Scientist: The target is 6-phosphogluconolactonase from Armatimonadota, with this sequence: MNPTIETLSDADAVATRAAEIVVTTALQAVMERERFTWVLSGGSTPERLYTLLTQSPYKDQMPWEETFVFMGDERFVPEEDPAHNFSMARRALLDHVPVPPANRYPIETYLPSAADAADEYAGRLRDFFDGEAMVFDLILLGLGDDGHTASLFPGKPSLDETDKPVVGSEPGHLPPPVERVTLTFPVLNAARNVLFLVTGEKKREKLAQVLSGGASVSDVPAAGIKPVNGTLIFLADEAAVKK

The starting minibinder has this sequence: HREIRRFLEKLRERGFEPEVLLEIEDGDTVYLIMALHYIGNDVYYAAMARFERDRRGRLRLKALELLHKASSLEEVEEWVRSEEFRETMRRLMQ

A model of the two together, with the target as the first chain:
């Protein structure tokens, strides 16, 4: 399977193209299935995207009332912590668009442990999908400088999970040094559409490794993203692709 | 076709003015090539909607993609006649 890669001039162009893809994916999903299930990501490039979606023309084009939002991973910290991914998505996007509160599925971080939070989230996902396969319409992913995606870190046991849809994970080598709650490869690879947003020269080496097709998942977890029945698109700026 | 008409009506509800340029049938798959104009500005797109027939013979929308951005309907029409469009469709129809 060959992923699609689109190279754009800079991070703003990446965000603009991502907004176009989110809108058309959302419209297709709602037209065909009456809902749009969207897994959000933290990070500065997704934040640019979220901000654009609050503005014309994208704000007016999105089927917000039929949109359901989820998280691909979360830092196991209080909502007030600056590292909290869903809090950023709320400030940048959800406070400004009419996604119903009942359609918002944050990972709960006020539970005793990351493992408890993972189990709680898995339960809510199972209830949401109501016995059907957990197939999200769109999953946003980032690429870490170390090759991680979501909170699936190099060399960690979470890479071997084949059954659980959500797991707690230990801190990676990259900040912040906190536990995480993350969707697993089975769920990520079940999606209809996976969209990577990759900006900056620090990503260059790992992006090249992922696109080569030969990288070890243990060394470069993002290489394990291979949607079984879906599309895989990388949006990258020039800094991330060459030199 | 009823499913295609409904799809076009839904695009209009979202502020687009679609114009069908080509309809390509390939077995159970129908590719609809459109010019899409967003009413709120001077942005035009060449877009592709891919439909597949289900077991009951109904067309089900499987993909909607913006292929090319332009400043006029004429530019979209020119692009759809181009080698770039043909190369794009060869990749998409694989």
């Amino acid at each position: 399977m060959n992923p699609t890669i689109e190279t754009l001039s800079d991070a703003d162009a990446v965000a603009t193209r991502a907004a176009e893809i989110v809108v058309t994916t959302a419209l297709q999903a709602v037209m065909e299935r009456e809902r749009f299930t969207w897994v959000l990501s933290g990070g500065s490039t997704p934040e640019r995207l979220y901000t654009l979606l609050t503005q014309s023309p994208y704000k007016d084009q999105m089927p917000w009332e039929e949109t359901f939002v989820f998280m691909g991973d979360e830092r196991f910290v209080p909502e007030e912590d600056p590292a909290h991914n869903f809090s950023m998505a709320r400030r940048a996007l959800l406070d400004h668009v009419p996604v119903p509160p009942a359609n918002r599925y944050p990972i709960e971080t006020y539970l005793p442990s990351a493992a408890d939070a993972a189990d709680e989230y898995a339960g809510r996902l199972r209830d949401f999908f109501d016995g059907e396969a957990m197939v999200f319409d769109l999953i946003l992913l980032g690429l870490g400088d170390d090759g991680h995606t979501a909170s699936l870190f190099p060399g960690k046991p979470s890479l071997d999970e084949t059954d659980k849809p959500v797991v707690g994970s230990e801190p990676g080598h990259l900040p912040p040094p906190v536990e995480r709650v993350t969707l697993t490869f089975p769920v990520l690879n079940a999606a209809r559409n996976v969209l990577f947003l990759v900006t900056g020269e620090k990503k260059r080496e790992k992006l090249a490794q992922v696109l080569s097709g030969g990288a070890s998942v243990s060394d470069v977890p993002a290489a394990g993203i291979k949607p079984v029945n879906g599309t895989l698109i990388f949006l990258a700026d020039e800094a991330a692709v060459k030199k | 076709h009823r499913e295609i008409r409904r799809f076009l009506e839904k695009l209009r509800e979202r502020g687009f003015e679609p114009e069908v340029l080509l309809e390509i049938e390939d077995g159970d798959t129908v590719y609809l090539i459109m010019a899409l104009h967003y009413i709120g500005n001077d942005v035009y797109y060449a877009a592709m909607a891919r439909f597949e027939r289900d077991r009951r013979g109904r067309l089900r929308l499987k993909a909607l993609e913006l292929l090319h951005k332009a400043s006029s309907l004429e530019e979209v029409e020119e692009w759809v006649r181009s080698e770039e469009f043909r190369e794009t469709m060869r990749r998409l129809m694989q």

All structures and changes in binding here are computed predictions, not laboratory measurements.

What does H37N do, in the binder's second strand?

Colleague: It makes a far poorer predicted binder. Neither His37 nor Asn37 keeps a steady hold on the target, but the binder's Leu61 loses its backbone hydrogen bonds to target Gln28 and Glu32. The effect may be indirect, perhaps through how the sheet sits. The starting design remains the template on which variants are built.

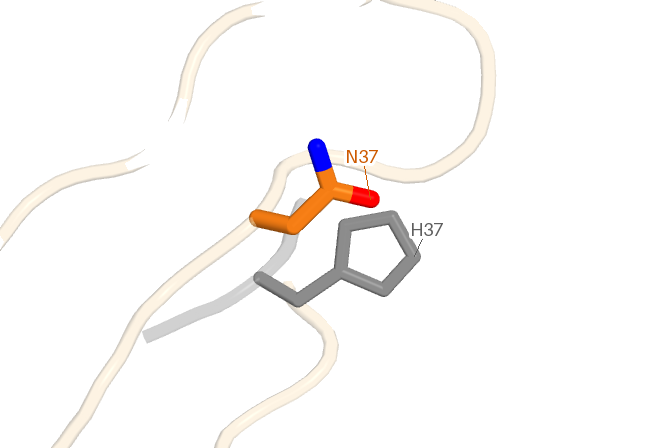
H37N has no target residue near enough to draw; close-ups show the old side chain in gray, the new in orange and target residues in blue. Only one of the repeated predictions is pictured each time, with dashes for its possible hydrogen bonds; the text goes by what most predictions agree on, which may be fewer bonds.

Scientist: What about L11F, in the first helix?

Colleague: This variant is also a much poorer predicted binder. Leu11 rests against target Met31, and with Phe11 the binder has no reliable placement. Both side chains are hydrophobic, so the rigid ring's size or shape is the likely difficulty.

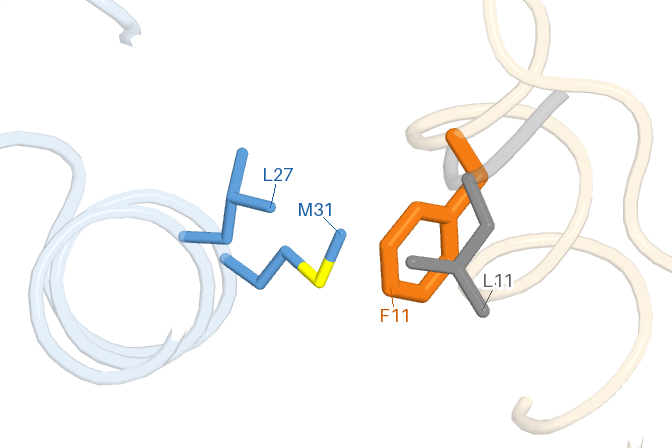
L11F is shown with target Leu27 and Met31.

Scientist: And F7V, a turn earlier in that helix?

Colleague: That gives a better predicted binder and becomes the template. Val7 lies against target Met31, as Phe7 does. The binder's Arg6 now also meets Met31 and hydrogen-bonds to its backbone, so a smaller neighbor may let the helix settle more comfortably. The gain comes although binder Tyr45 loses its hydrogen bond to target Glu20, and binder Glu3 approaches the target's similarly charged Glu32.

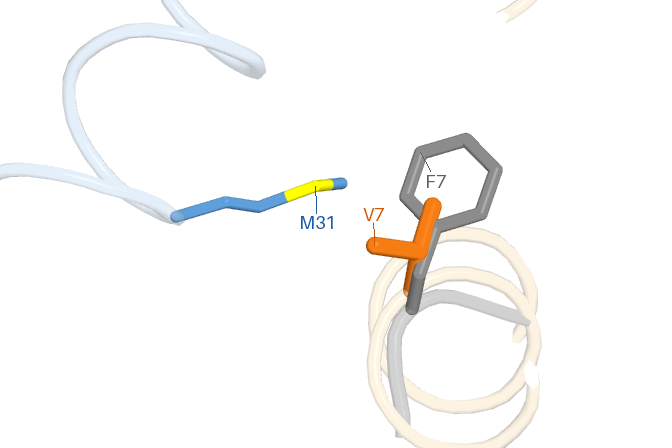
F7V is shown beside target Met31.

Scientist: How does E65Q, in the fourth strand, fare?

Colleague: It is a poorer predicted binder than the template. Glu65 has no consistent partner, and Gln65 only grazes target Thr24. Elsewhere, target Glu32 gains a salt bridge with binder Lys62 and is no longer close to binder Glu3. Both changes look favorable, so the contacts don't explain the decline.

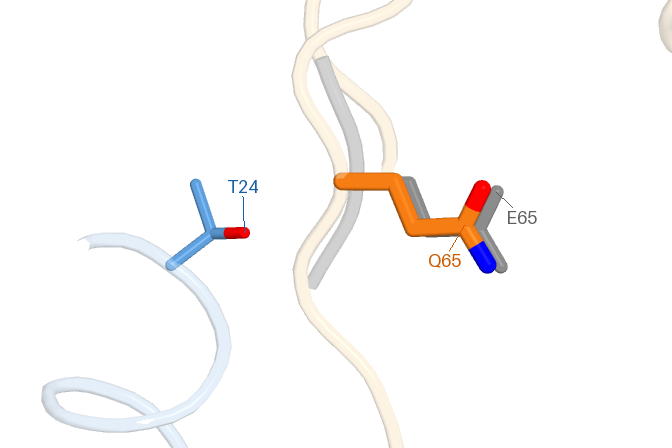
E65Q appears with target Thr24.

Scientist: Back in the first helix, what happens with R14Y?

Colleague: The result is a far poorer predicted binder. Arg14 lies against target Leu27 and Pro63, hydrogen-bonds to the Met62 backbone and forms a salt bridge with Glu66. Tyr14 keeps the packing and adds target Val30, but gives up both polar links. The backbone hydrogen bond to target Gln28 also passes from binder Leu61 to Lys62. In this template, the extra nonpolar contact apparently doesn't repay the losses.

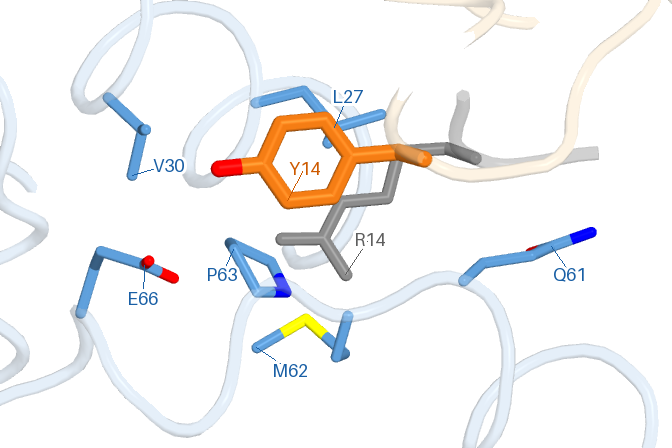
R14Y is shown among target Leu27, Val30, Met62, Pro63 and Glu66.

Scientist: What does F16L do in the first strand?

Colleague: It yields a much poorer predicted binder. Phe16 sits against target Gln61, whereas the leucine variant cannot be positioned with confidence. Leucine preserves the nonpolar character, which suggests that the ring's broad, flat face matters.

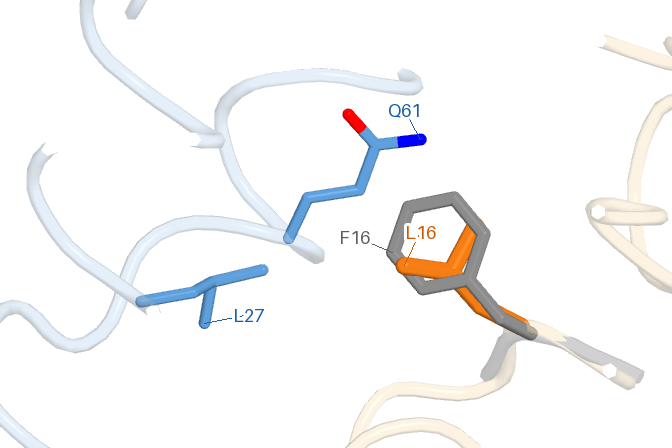
F16L, laid onto the earlier design's pose, is shown with target Leu27 and Gln61.

Scientist: Suppose position 7 changes again, with V7S?

Colleague: Predicted binding is about the same, and the template keeps Val7. Serine only brushes target Met31, and binder Arg6 lets go of that residue. However, binder Lys10 hydrogen-bonds to the Met31 backbone, while Phe16 reaches target Leu27 and Glu65 forms a salt bridge with target Arg17. These gains may offset the lost packing.

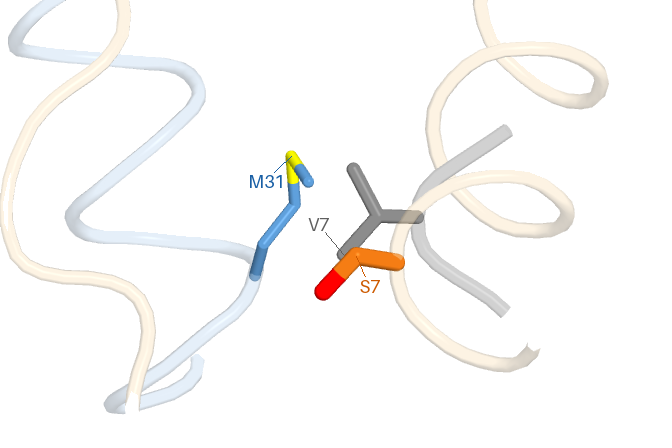
V7S appears beside target Met31.

Scientist: And L64R, in the fourth strand?

Colleague: That variant is a far poorer predicted binder. Leu64 meets target Thr24 through both packing and a backbone hydrogen bond; with arginine, no dependable arrangement emerges. A long, charged side chain probably fits badly where the strand runs so close to the target helix.

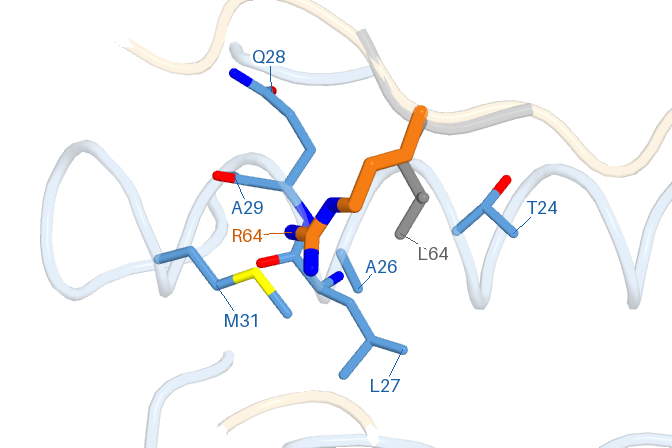
L64R, laid onto the earlier design's pose, is shown with target Thr24, Leu27, Gln28 and Met31.

Scientist: What comes of L11W+R60K+L61I, spanning the first helix and fourth strand?

Colleague: A much poorer predicted binder, with an uncertain position on the target. In the template, Leu11 touches target Met31, Arg60 forms a salt bridge with target Glu32, and Leu61 nestles against target Gln28, Met31 and Glu32. Tryptophan adds bulk, lysine shortens the charged side chain's reach, and isoleucine branches nearer the backbone. Any of these could contribute.

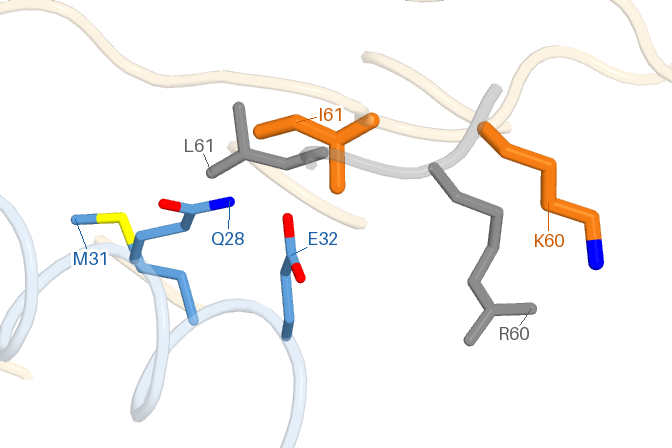
L61I and R60K are shown with target Gln28, Met31 and Glu32.

Scientist: How about L61Y alone?

Colleague: It too is a far poorer predicted binder. Leu61 combines its packing with a backbone hydrogen bond to target Gln28, while the Tyr61 variant has no trustworthy placement. I infer that a large ring is hard to accommodate while keeping the backbone that close.

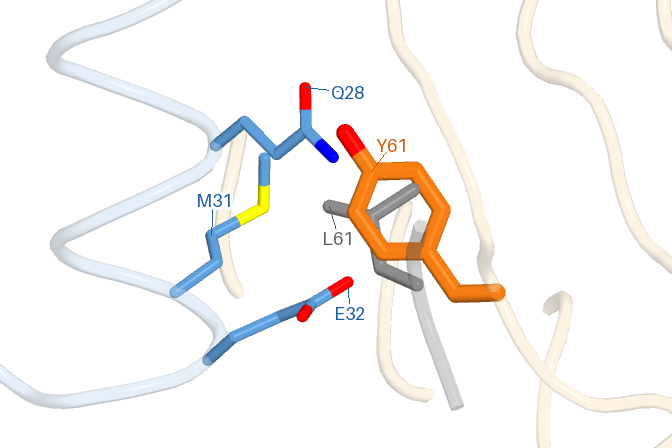
L61Y appears with target Gln28, Met31 and Glu32.

Scientist: What does Y38H change, in the second strand?

Colleague: The variant is a comparable predicted binder, so Tyr38 stays. Tyrosine leans on target Pro57 and Gln61, histidine on Asp60 and Gln61. Binder Asn41 gains contact with Pro57 and a hydrogen bond to Asp60, but Arg6 and Val7 stop packing against target Met31, and Arg14 loses its bond to target Met62. It looks like an even trade.

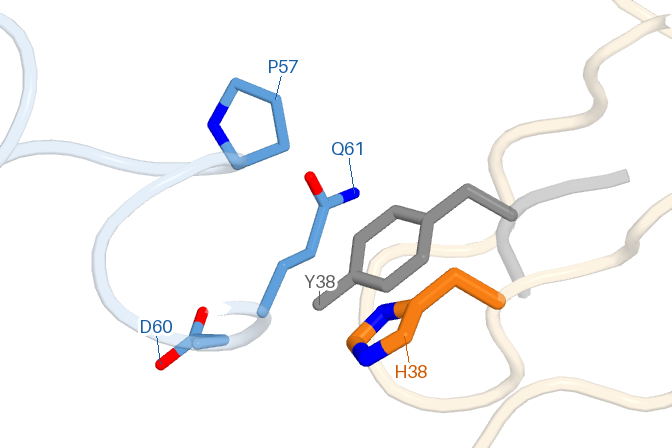
Y38H is shown with target Pro57, Asp60 and Gln61.

Scientist: And R14Y+E65Q+L66Y, in the first helix and fourth strand?

Colleague: Together they make a better predicted binder, and all three enter the template. Tyr14 again exchanges arginine's polar links for a nonpolar patch of target Leu27, Val30 and Pro63. Gln65 only skims target Arg17 and Thr24. Tyr66 retains leucine's backbone hydrogen bond to target Arg17 and its packing against Glu20 and Thr24, then adds contact with Val23 and a hydrogen bond to Gln61. Binder Tyr38 also bonds to the backbone of target Asp60.

R14Y and E65Q each do harm separately, so a replacement's effect can depend on its companions. Tyrosine's longer reach at position 66 is a plausible contributor, though no variant isolates L66Y.

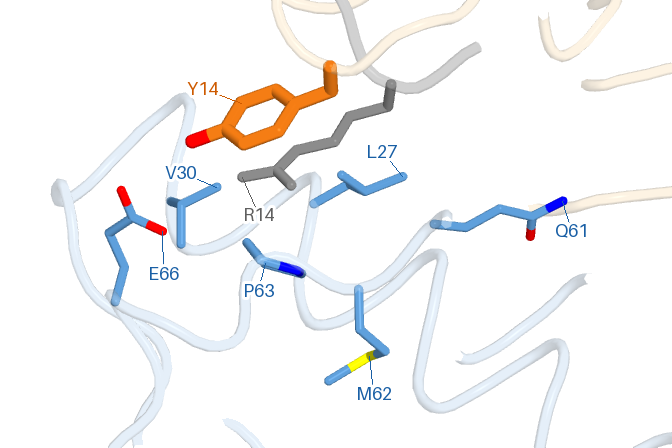
R14Y from the combined variant is shown with target Leu27, Val30, Met62, Pro63 and Glu66.

Scientist: In the third strand, what follows from Y45T?

Colleague: A far poorer predicted binder. In this template Tyr45 hydrogen-bonds to target Gln61, while the shorter threonine makes no lasting contact. Binder Leu61 and Tyr66 also lose their backbone bonds to target Gln28 and Arg17, respectively, which suggests that the ring helps support the fourth strand.

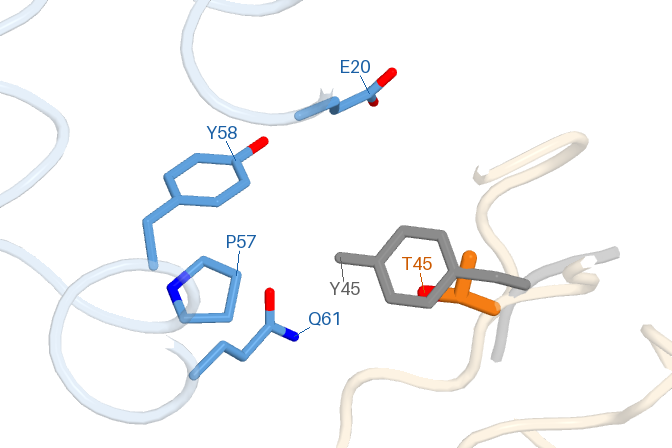
Y45T appears with target Glu20, Pro57, Tyr58 and Gln61.

Scientist: What about N41Q, in the loop after the second strand?

Colleague: This is a better predicted binder, and it takes over as the template. Asn41 scarcely reaches target Ser56 and Pro57. Gln41 rests on Pro57 and hydrogen-bonds to its backbone, as well as to target Asp60 and Gln61, although binder Tyr45 loses its own bond to Gln61. An extra methylene seems to bring the same amide group within range.

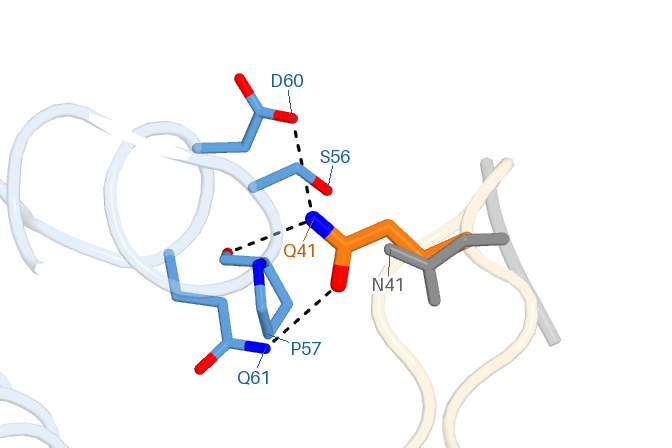
N41Q is shown with target Ser56, Pro57, Asp60 and Gln61.

Scientist: How does Y66F, in the fourth strand, compare?

Colleague: It is a poorer predicted binder. Phe66 preserves the packing against target Glu20, Val23 and Thr24 and the backbone bond to Arg17, but lacks the hydroxyl that bonds to Gln61. Binder Gln41 also loses its hydrogen bonds to target Pro57 and Gln61. That hydroxyl therefore appears to help organize a small polar network.

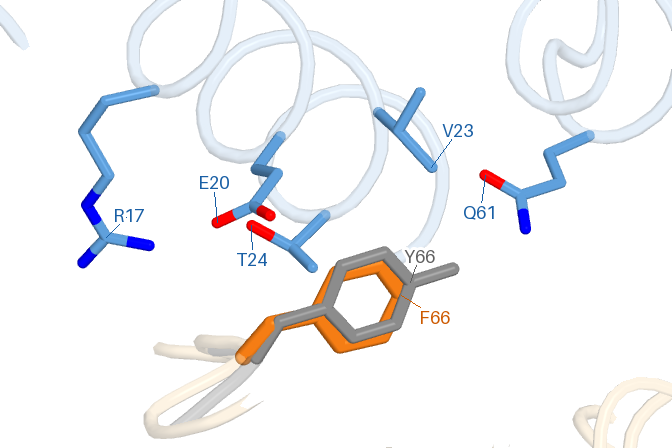
Y66F appears with target Arg17, Glu20, Val23, Thr24 and Gln61.

Scientist: And L11E+Q41R+K62N, across the helix, loop and fourth strand?

Colleague: The combination is a much poorer predicted binder, with no convincing placement. Glu11 puts a charge where leucine meets target Met31, and Arg41 replaces the amide that bonds to target Pro57, Asp60 and Gln61. Asn62 replaces a lysine that hardly reaches target Gln28. The first two look more disruptive, but their effects can't be separated.

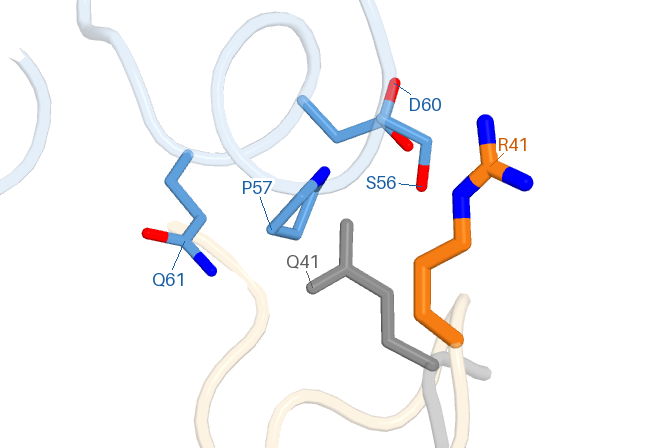
Q41R, laid onto the earlier design's pose, is shown with target Ser56, Pro57, Asp60 and Gln61.

Scientist: What does L64Q do in the fourth strand?

Colleague: It produces a far poorer predicted binder. Leu64 now lies against target Leu27 as well as Thr24, and with glutamine the binding arrangement becomes uncertain. Since glutamine is neutral, charge alone is unlikely to be the trouble here; the site seems to favor a snug, nonpolar side chain.

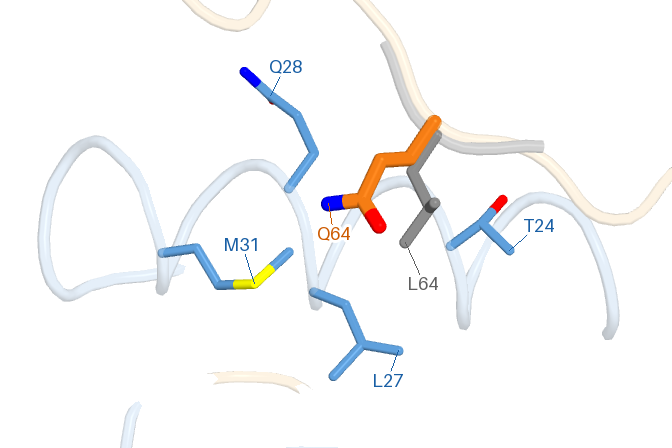
L64Q, laid onto the earlier design's pose, appears with target Thr24, Leu27, Gln28 and Met31.

Scientist: And L64Y at the same position?

Colleague: Again the variant is a much poorer predicted binder, and it cannot be placed reliably. Tyrosine offers plenty of nonpolar surface, but its ring probably can't reproduce leucine's fit against target Thr24 and Leu27. The template keeps Leu64.

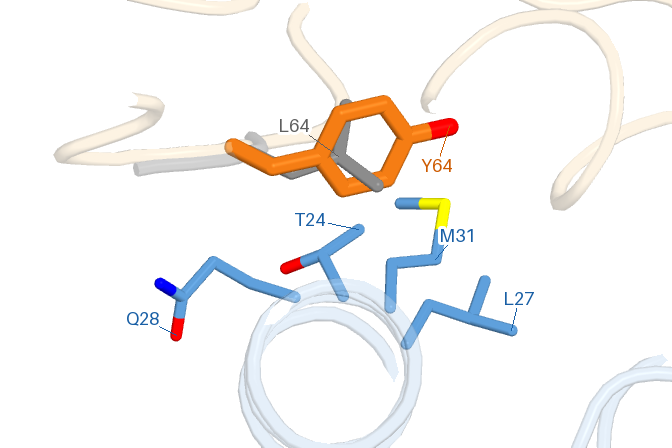
L64Y, laid onto the earlier design's pose, is shown with target Thr24, Leu27, Gln28 and Met31.

Scientist: Which design comes out best overall?

Colleague: The one carrying F7V+R14Y+N41Q+E65Q+L66Y. It is a far better predicted binder than the start, with a confidently modelled interface. Its sequence is: HREIRRVLEKLREYGFEPEVLLEIEDGDTVYLIMALHYIGQDVYYAAMARFERDRRGRLRLKALQYLHKASSLEEVEEWVRSEEFRETMRRLMQ

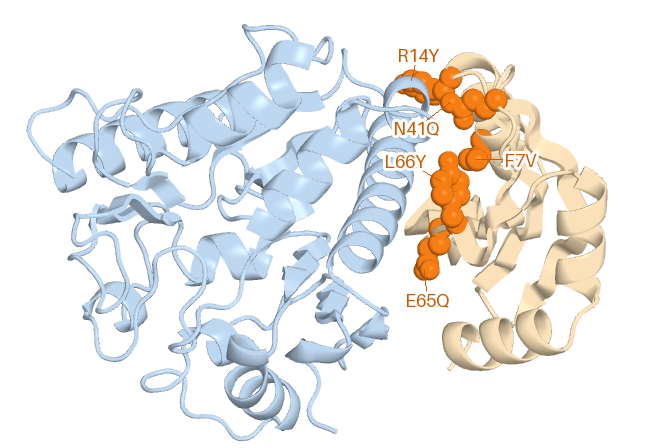
The whole final complex shows the target in pale blue and the binder in pale orange, with side chains that differ from the start as orange spheres.

Scientist: So what does this target want from a binder?

Colleague: The predictions favor well-fitted nonpolar side chains along the target helix bearing Thr24, Leu27 and Met31. Binder Val7 and Leu11 cover Met31, and Phe16 meets Leu27 and Gln61. Binder Leu61 and Leu64 pack closely while their backbones hydrogen-bond to target Gln28 and Thr24.

They also favor polar groups long enough to reach the target's Pro57, Asp60 and Gln61 region, namely glutamine at binder position 41 and tyrosine, with its hydroxyl, at 66. Binder Tyr14 covers target Leu27, Val30 and Pro63, but is favored only alongside E65Q+L66Y. There is some latitude at binder position 7, which tolerates serine, and at 38, which tolerates histidine.

In the binder, the predictions argue against aromatic rings at 11, 61 and 64, polar or charged side chains at 64, and shrinking Phe16 or Tyr45. They also favor keeping His37, even though it has no steady contact with the target.